Interviewer: The target is an SH3b domain-containing protein with this sequence: MGVDEQTVDQAAKAAPAPEEATATTAAEPASATRYPIAPGYRVNVRTGPGTSYRIVRTLPLGSRVPVYCQKPGERVTGPYGTSNLWCNIANGQFISDTYVLTGSDGYIAPRCD

The starting design is a 63-residue minibinder: QSPREKLQFNLDYVQNNPVSKSQLERATRDVQDVKEETDSEHIKGMAATLLAYFEEYKEEHLS

Predicted complex (target, then binder):
């Protein structure tokens, strides 16, 4: 008798810290709202909308990301629920919507082409 | 402020400051109020995640 395994896409859950987590301060933020990643999670960034895609980097704790477009992909369970929606946060870079504090269970950005 | 903005404000406050016990209790109450008042299951889930984080914060830093 097995229970369905939840698909989770994080590198590690870390203990909370009171410190000012410095979100990446790049030279030129693109503009647009940056959304915080769920606290205490280091989230894998993938080349496509699923956990079978290669990981290109892991977001640091306390990261805030833009969401340029969103598209369906693999269903993932994260701190904000279960969803098949993935967020494009840079060229060729995707994270599951379930880690992003967007305030919505739907699209808050255009659908990716 | 929208519910998402209230959640983000309280998360930012706790993450960017060494908050006291009473300040954390205030942030917790504010997030709990959003969770109870919203009709959005997604907002409720986000609020619950923040509440769990605040409880861990309290155990690690304030007790």
């Amino acid at each position: 008798m097995g229970v369905d395994e939840q698909t989770v896409d994080q590198a590690a859950k870390a203990a909370p810290a009171p410190e000012e987590a410095t979100a990446t301060t790049a030279a030129e933020p693109a503009s647009a709202t940056r959304y915080p990643i769920a606290p205490g999670y280091r989230v894998n960034v993938r080349t496509g909308p699923g956990t079978s895609y290669r990981i290109v980097r892991t977001l640091p704790l306390g990261s805030r990301v833009p969401v340029y477009c969103q598209k369906p992909g693999e269903r993932v369970t994260g701190p904000y629920g279960t969803s098949n929606l993935w967020c494009n946060i840079a060229n060729g870079q995707f994270i599951s919507d379930t880690y992003v504090l967007t305030g919505s269970d739907g699209y808050i950005a255009p659908r990716c082409d | 402020q929208s519910p998402r903005e209230k959640l983000q404000f309280n998360l930012d406050y706790v993450q960017n400051n060494p908050v006291s016990k009473s300040q954390l209790e205030r942030a917790t109450r504010d997030v709990q109020d959003v969770k109870e008042e919203t009709d959005s299951e997604h907002i409720k889930g986000m609020a619950a995640t923040l509440l769990a984080y605040f409880e861990e914060y309290k155990e690690e830093h304030l007790s």

How does it sit?

Designer: The structures and binding outcomes are all predictions, with no affinity measurements behind them. Binder helices 1 and 3 lie against target loops. Helix 1 covers the target's Y35, P36, P39 and L101 and forms a salt bridge with its R64. Helix 3 runs from the target's P79, Y80 and L101–D105 loop to its P16 and P18.

Interviewer: Each trial modifies the baseline, the best design so far. What about Q8F/T49V?

Designer: Binder Q8 rests on target P36, while T49 packs against target P79 and Y80 and hydrogen-bonds to the P79 backbone. The result is a large predicted loss. No reliable pose emerges, so neither substitution can be singled out.

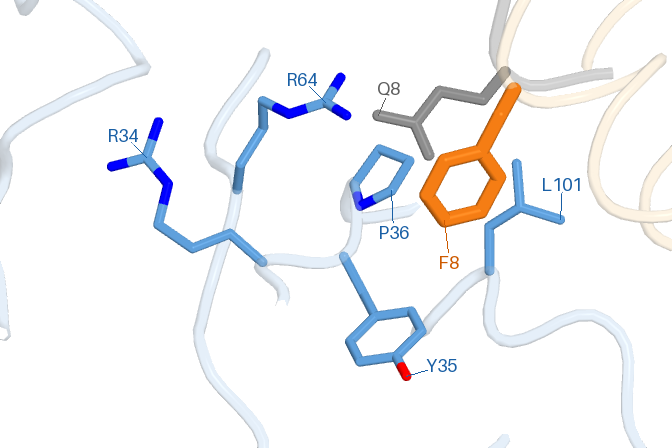
Q8F near target R34, P36 and L101, with the old side chain gray, the new one orange and target residues blue. Throughout, dashed lines are the polar contacts of just the one model drawn; the discussion ignores those that don't recur across predictions.

Interviewer: And Q8L/E56L?

Designer: Q8 again gives way, along with E56, which forms a salt bridge with target K13 and touches P16. This brings a large predicted loss. The binder's placement becomes uncertain, perhaps because two polar groups are gone.

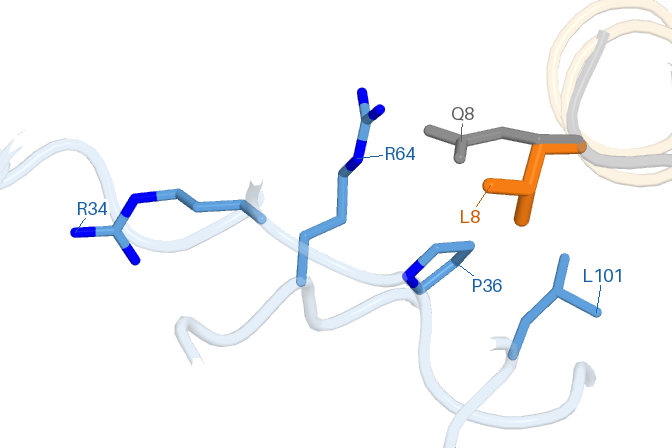
Q8L overlaid on the baseline pose, near target R34, P36 and R64.

Interviewer: What happens with R4L/M46I?

Designer: Both original residues lie against the target's L101–G103, with R4 also reaching Y35 and M46 reaching Y80. The predicted loss is large, and there is no dependable pose. Shorter, branched side chains may fail to reach along this loop.

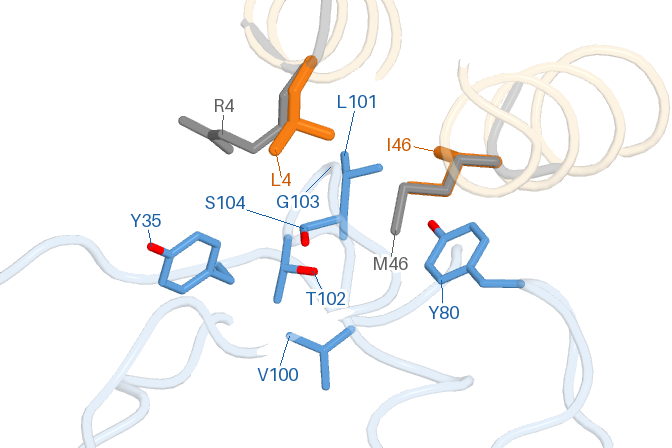
R4L/M46I overlaid on the baseline pose, near target Y35, Y80 and L101–G103.

Interviewer: What about Y57L alone?

Designer: Y57 sits against target P16 and P18. Predicted binding is essentially unchanged, and the baseline stays. Leucine makes no lasting contact, which suggests that the tyrosine's packing contributes little.

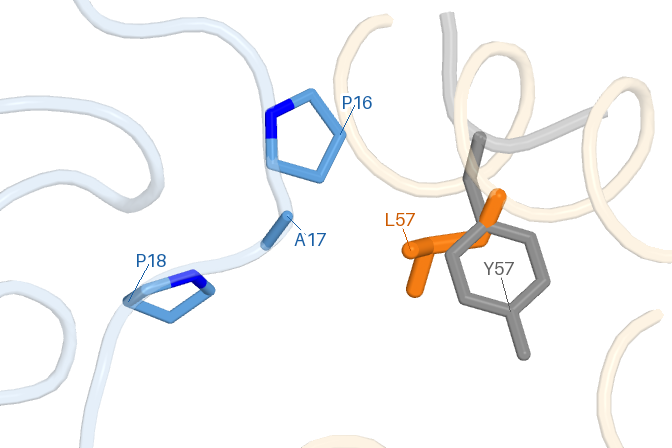
Y57L beside target P16, A17 and P18.

Interviewer: How does Q8M/N16A fare?

Designer: Both are on helix 1, with Q8 on target P36 and N16 just grazing P18. It is a large predicted loss, with no trustworthy pose. Three losing pairs now share a hydrophobic replacement for Q8, which casts suspicion on it without isolating it.

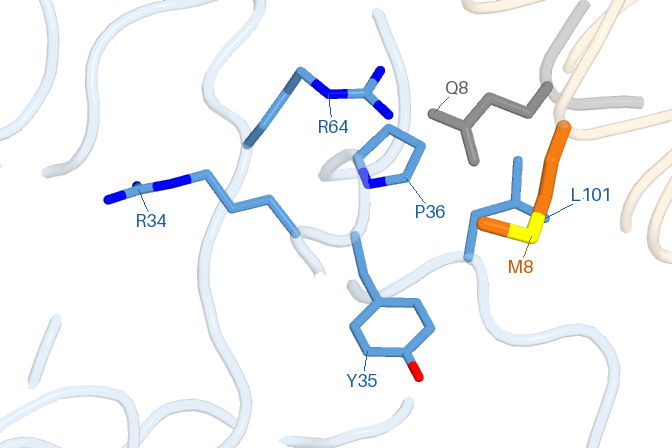
Q8M near target R34, P36 and R64.

Interviewer: And Y53I/H61M?

Designer: Y53 lies against target P16 and P39, while H61 touches P18 and hydrogen-bonds to the P16 backbone. A large predicted loss follows. The pose is unresolved, but aromatic rings often stack well on proline, and this pair removes two.

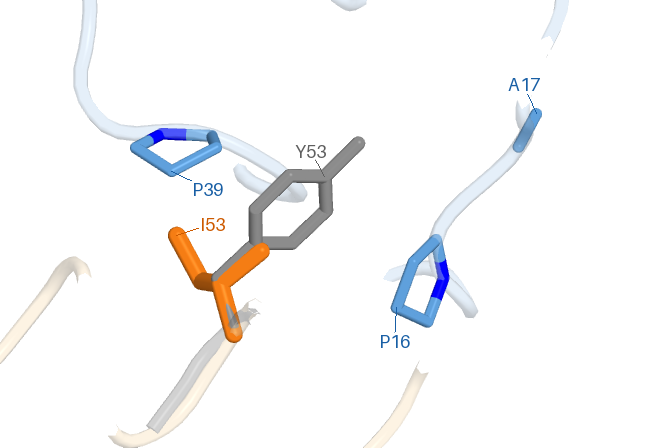
Y53I overlaid on the baseline pose, near target P16 and P39.

Interviewer: What does L7Y/E60L do?

Designer: L7 meets target L101, and E60 only brushes P16. The pair gives a large predicted loss and no credible pose. Tyrosine could be too bulky beside L101, although the other substitution may contribute.

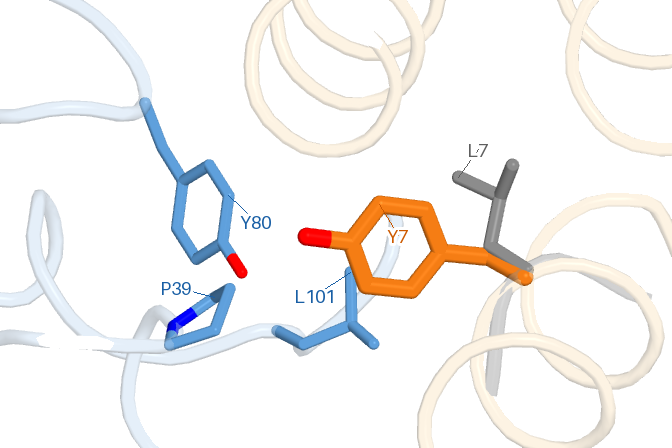
L7Y overlaid on the baseline pose, near target P39, Y80 and L101.

Interviewer: What about Y53W/E56R?

Designer: These replace the tyrosine on target P16 and P39 and the glutamate paired with target K13. A large predicted gain makes this the baseline. The pose shifts: W53 packs on P39, and R56 merely skims target A12. The broader ring may suit the proline, though the credit belongs to the pair. The K13 salt bridge appears dispensable here.

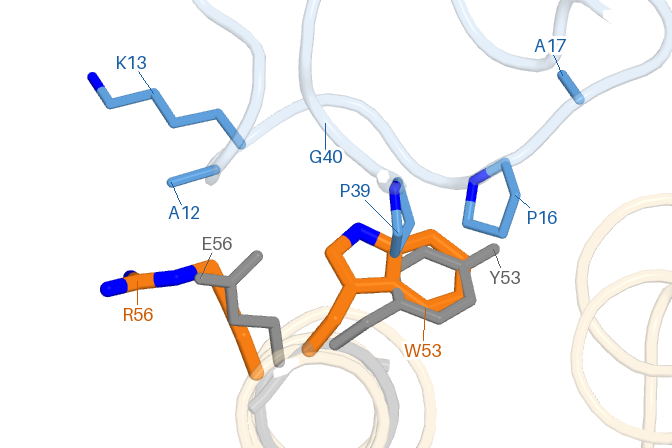
Y53W/E56R near target A12, K13, P16 and P39.

Interviewer: From there, D12Y/T49Y?

Designer: D12 forms the salt bridge with target R64, while T49 bonds to the target's P79 backbone and touches Y80. They produce a large predicted loss, leaving the pose in doubt. Losing the charge pair or crowding Y80 could each explain it.

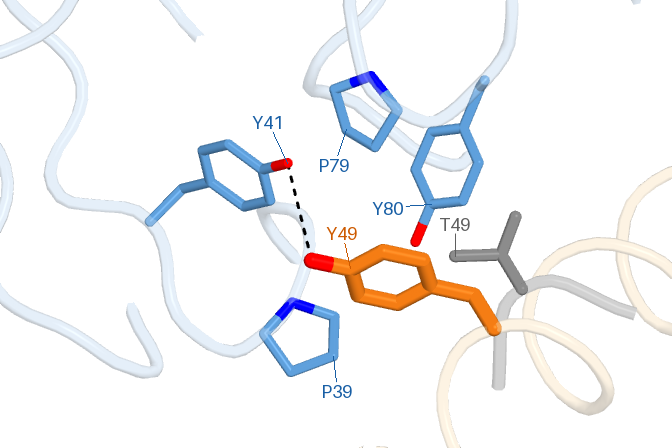
T49Y near target P39, P79 and Y80.

Interviewer: And R4Y/R56F?

Designer: R4 lies along target Y35, T102 and G103, whereas R56 hardly reaches A12. The prediction is a large loss, without a convincing pose. R4 has more contacts to lose and is the likelier cause, but that is an inference.

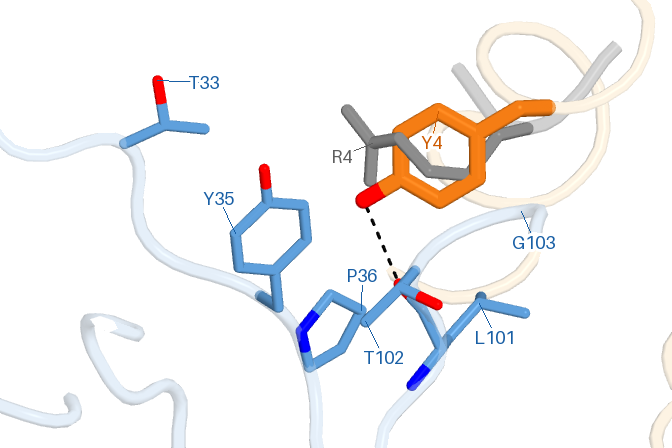
R4Y near target Y35, T102 and G103.

Interviewer: How about L7Q/I43V?

Designer: L7 contacts target L101, and I43 contacts G103. Here the predicted loss is large, and no placement is reliable. Making one side chain polar and shortening the other may weaken the packing on that loop.

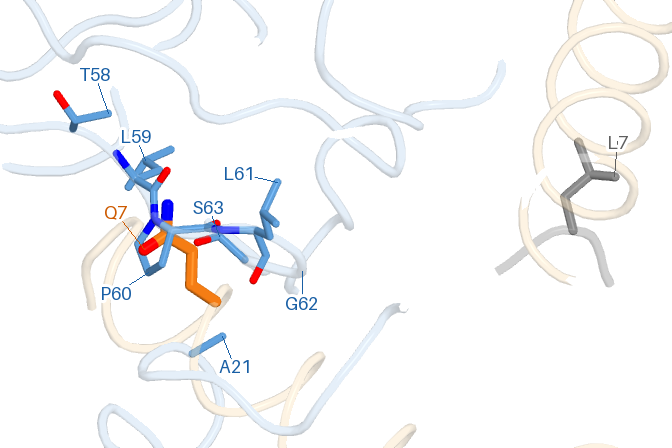
L7Q overlaid on the baseline pose, with target A21 and T58–S63 drawn.

Interviewer: What happens with H42R/T49V?

Designer: In this baseline, H42 touches target D105, and T49 retains its contacts with P79 and Y80. The pair yields a predicted gain and is carried forward. R42 forms a salt bridge with target D97, bonds to the Y80 backbone and packs against Y80, S104 and D105. V49 gives up the hydrogen bond but packs on P79 and Y80. Arginine's reach and charge plausibly suit this acidic patch. Valine's presence here also points toward Q8F as the trouble in the first trial.

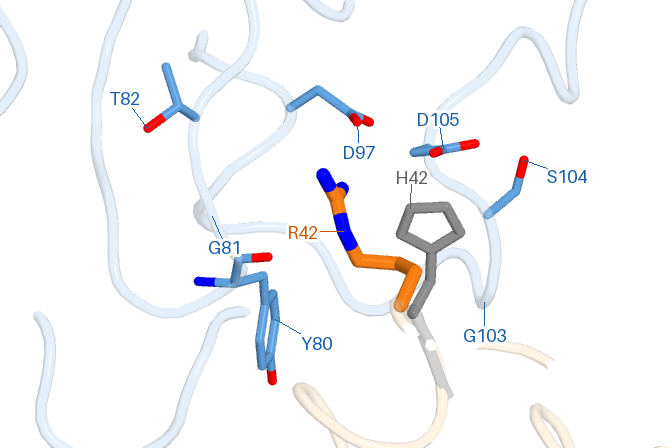
H42R near target Y80, D97, S104 and D105.

Interviewer: And G45R alone?

Designer: G45, on helix 3, has no stable contact with the target. This substitution is a predicted gain and joins the baseline. R45 hydrogen-bonds to the target's P79 backbone and lies against Y80. It probably helps by reaching surface that glycine cannot, and it may also steady the helix.

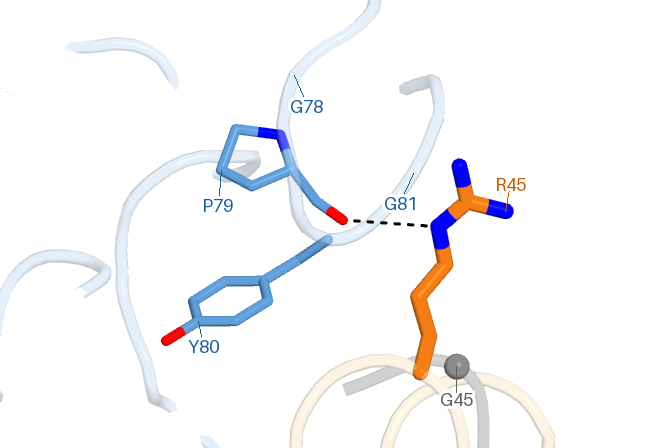
G45R beside target P79 and Y80.

Interviewer: What does Q8I do?

Designer: Q8 now hydrogen-bonds to the target's R34 backbone as well as touching P36. Isoleucine gives a predicted loss. In a shifted pose, it packs against target Y35, P36 and L101, and binder R4, L11 and S40 gain contacts. However, the R34 bond disappears, along with R45's bond to target P79 and R42's packing on S104. The extra packing apparently fails to compensate.

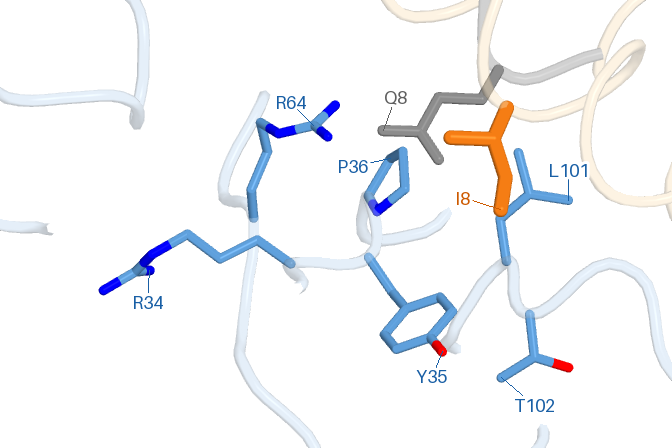
Q8I near target R34, Y35, P36 and L101.

Interviewer: What about R45G/E60P?

Designer: R45 engages target P79 and Y80, while E60 has no persistent contact. The outcome is a large predicted loss. The pose moves, and neither new residue holds onto the target. Beyond undoing the arginine's benefit, the pair puts proline into helix 3, which may distort it.

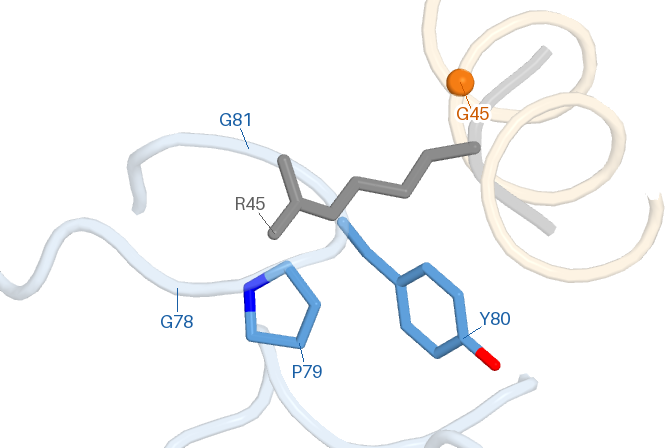
R45G beside target P79 and Y80.

Interviewer: And Q8I/Q23E?

Designer: Q8 has its R34 bond and P36 contact on the target, and Q23, on helix 2, has no regular partner there. Together they give a predicted loss. I8 again trades the bond for packing, and E23 makes no steady contact. Binder R42 loses its S104 contact and switches its backbone bond from target Y80 to D97. Q8I alone seems enough to explain the result.

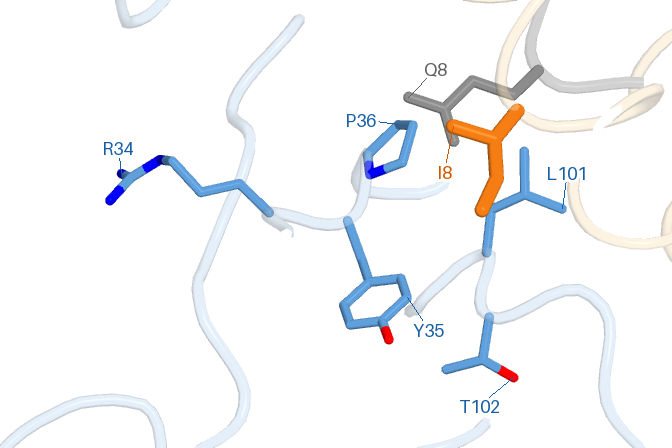
Q8I near target R34, Y35, P36 and T102.

Interviewer: How does M46E/L50I fare?

Designer: M46 packs against target Y80, L101 and G103, and L50 against P39. A predicted gain carries both substitutions forward. The pose shifts, with E46 still packing on Y80 and L101 while bonding to the T102 and G103 backbone, and I50 moving onto L101. Binder R4 gains a backbone bond to target L101, and R42 trades its Y80 bond for bonds to D97 and V100. R45 loses its P79 bond and Y80 packing. Glutamate may suit the loop because it can accept hydrogen bonds from backbone amides, but its effect is not separated from isoleucine's.

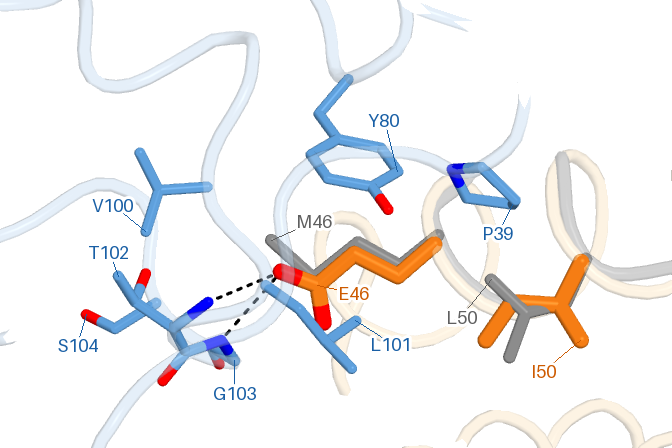
M46E/L50I near target P39, Y80 and L101–G103.

Interviewer: Which design is best overall?

Designer: That one, with a large predicted gain over the start and a confidently modelled interface. It carries H42R/G45R/M46E/T49V/L50I/Y53W/E56R: QSPREKLQFNLDYVQNNPVSKSQLERATRDVQDVKEETDSERIKREAAVILAWFERYKEEHLS

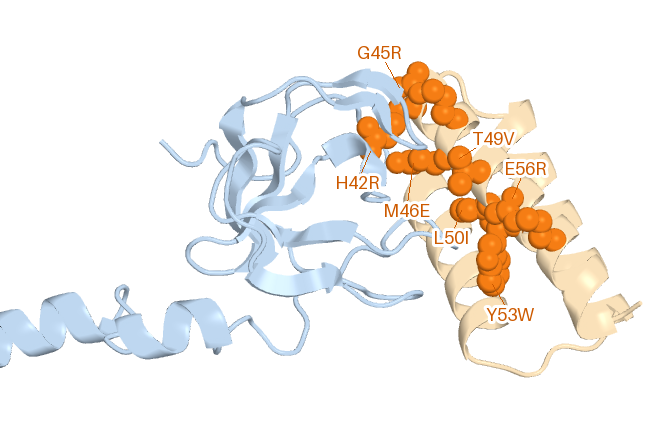
The final complex, with the target pale blue, the binder pale orange and side chains that differ from the start as orange spheres.

Interviewer: What does this target want from a binder?

Designer: The predictions favor nonpolar packing on its prolines and L101, combined with polar side chains that reach its loop backbones. On binder helix 1, they favor keeping R4 along target L101–G103, L7 on L101, L11 on P36 and P39, Q8 bonded to R34, and acidic D12 opposite R64.

On helix 3, they favor long, positive side chains at 42 and 45. In the final model, both pair with target D105, R42 also pairs with D97, and R45 bonds to the Y80 backbone. They also favor a hydrogen-bond acceptor at 46, compact hydrophobic residues at 43, 49 and 50, and a broad ring at 53 over target P39, although that evidence comes from paired substitutions. Binder Y57's grip on target P16 and P18 seems optional.

The clearest things to avoid are a hydrophobic residue at binder position 8 and glycine at 45. Less certainly, the predictions disfavor replacing R4, L7 or D12, putting a bulky ring at 49, or introducing proline into helix 3.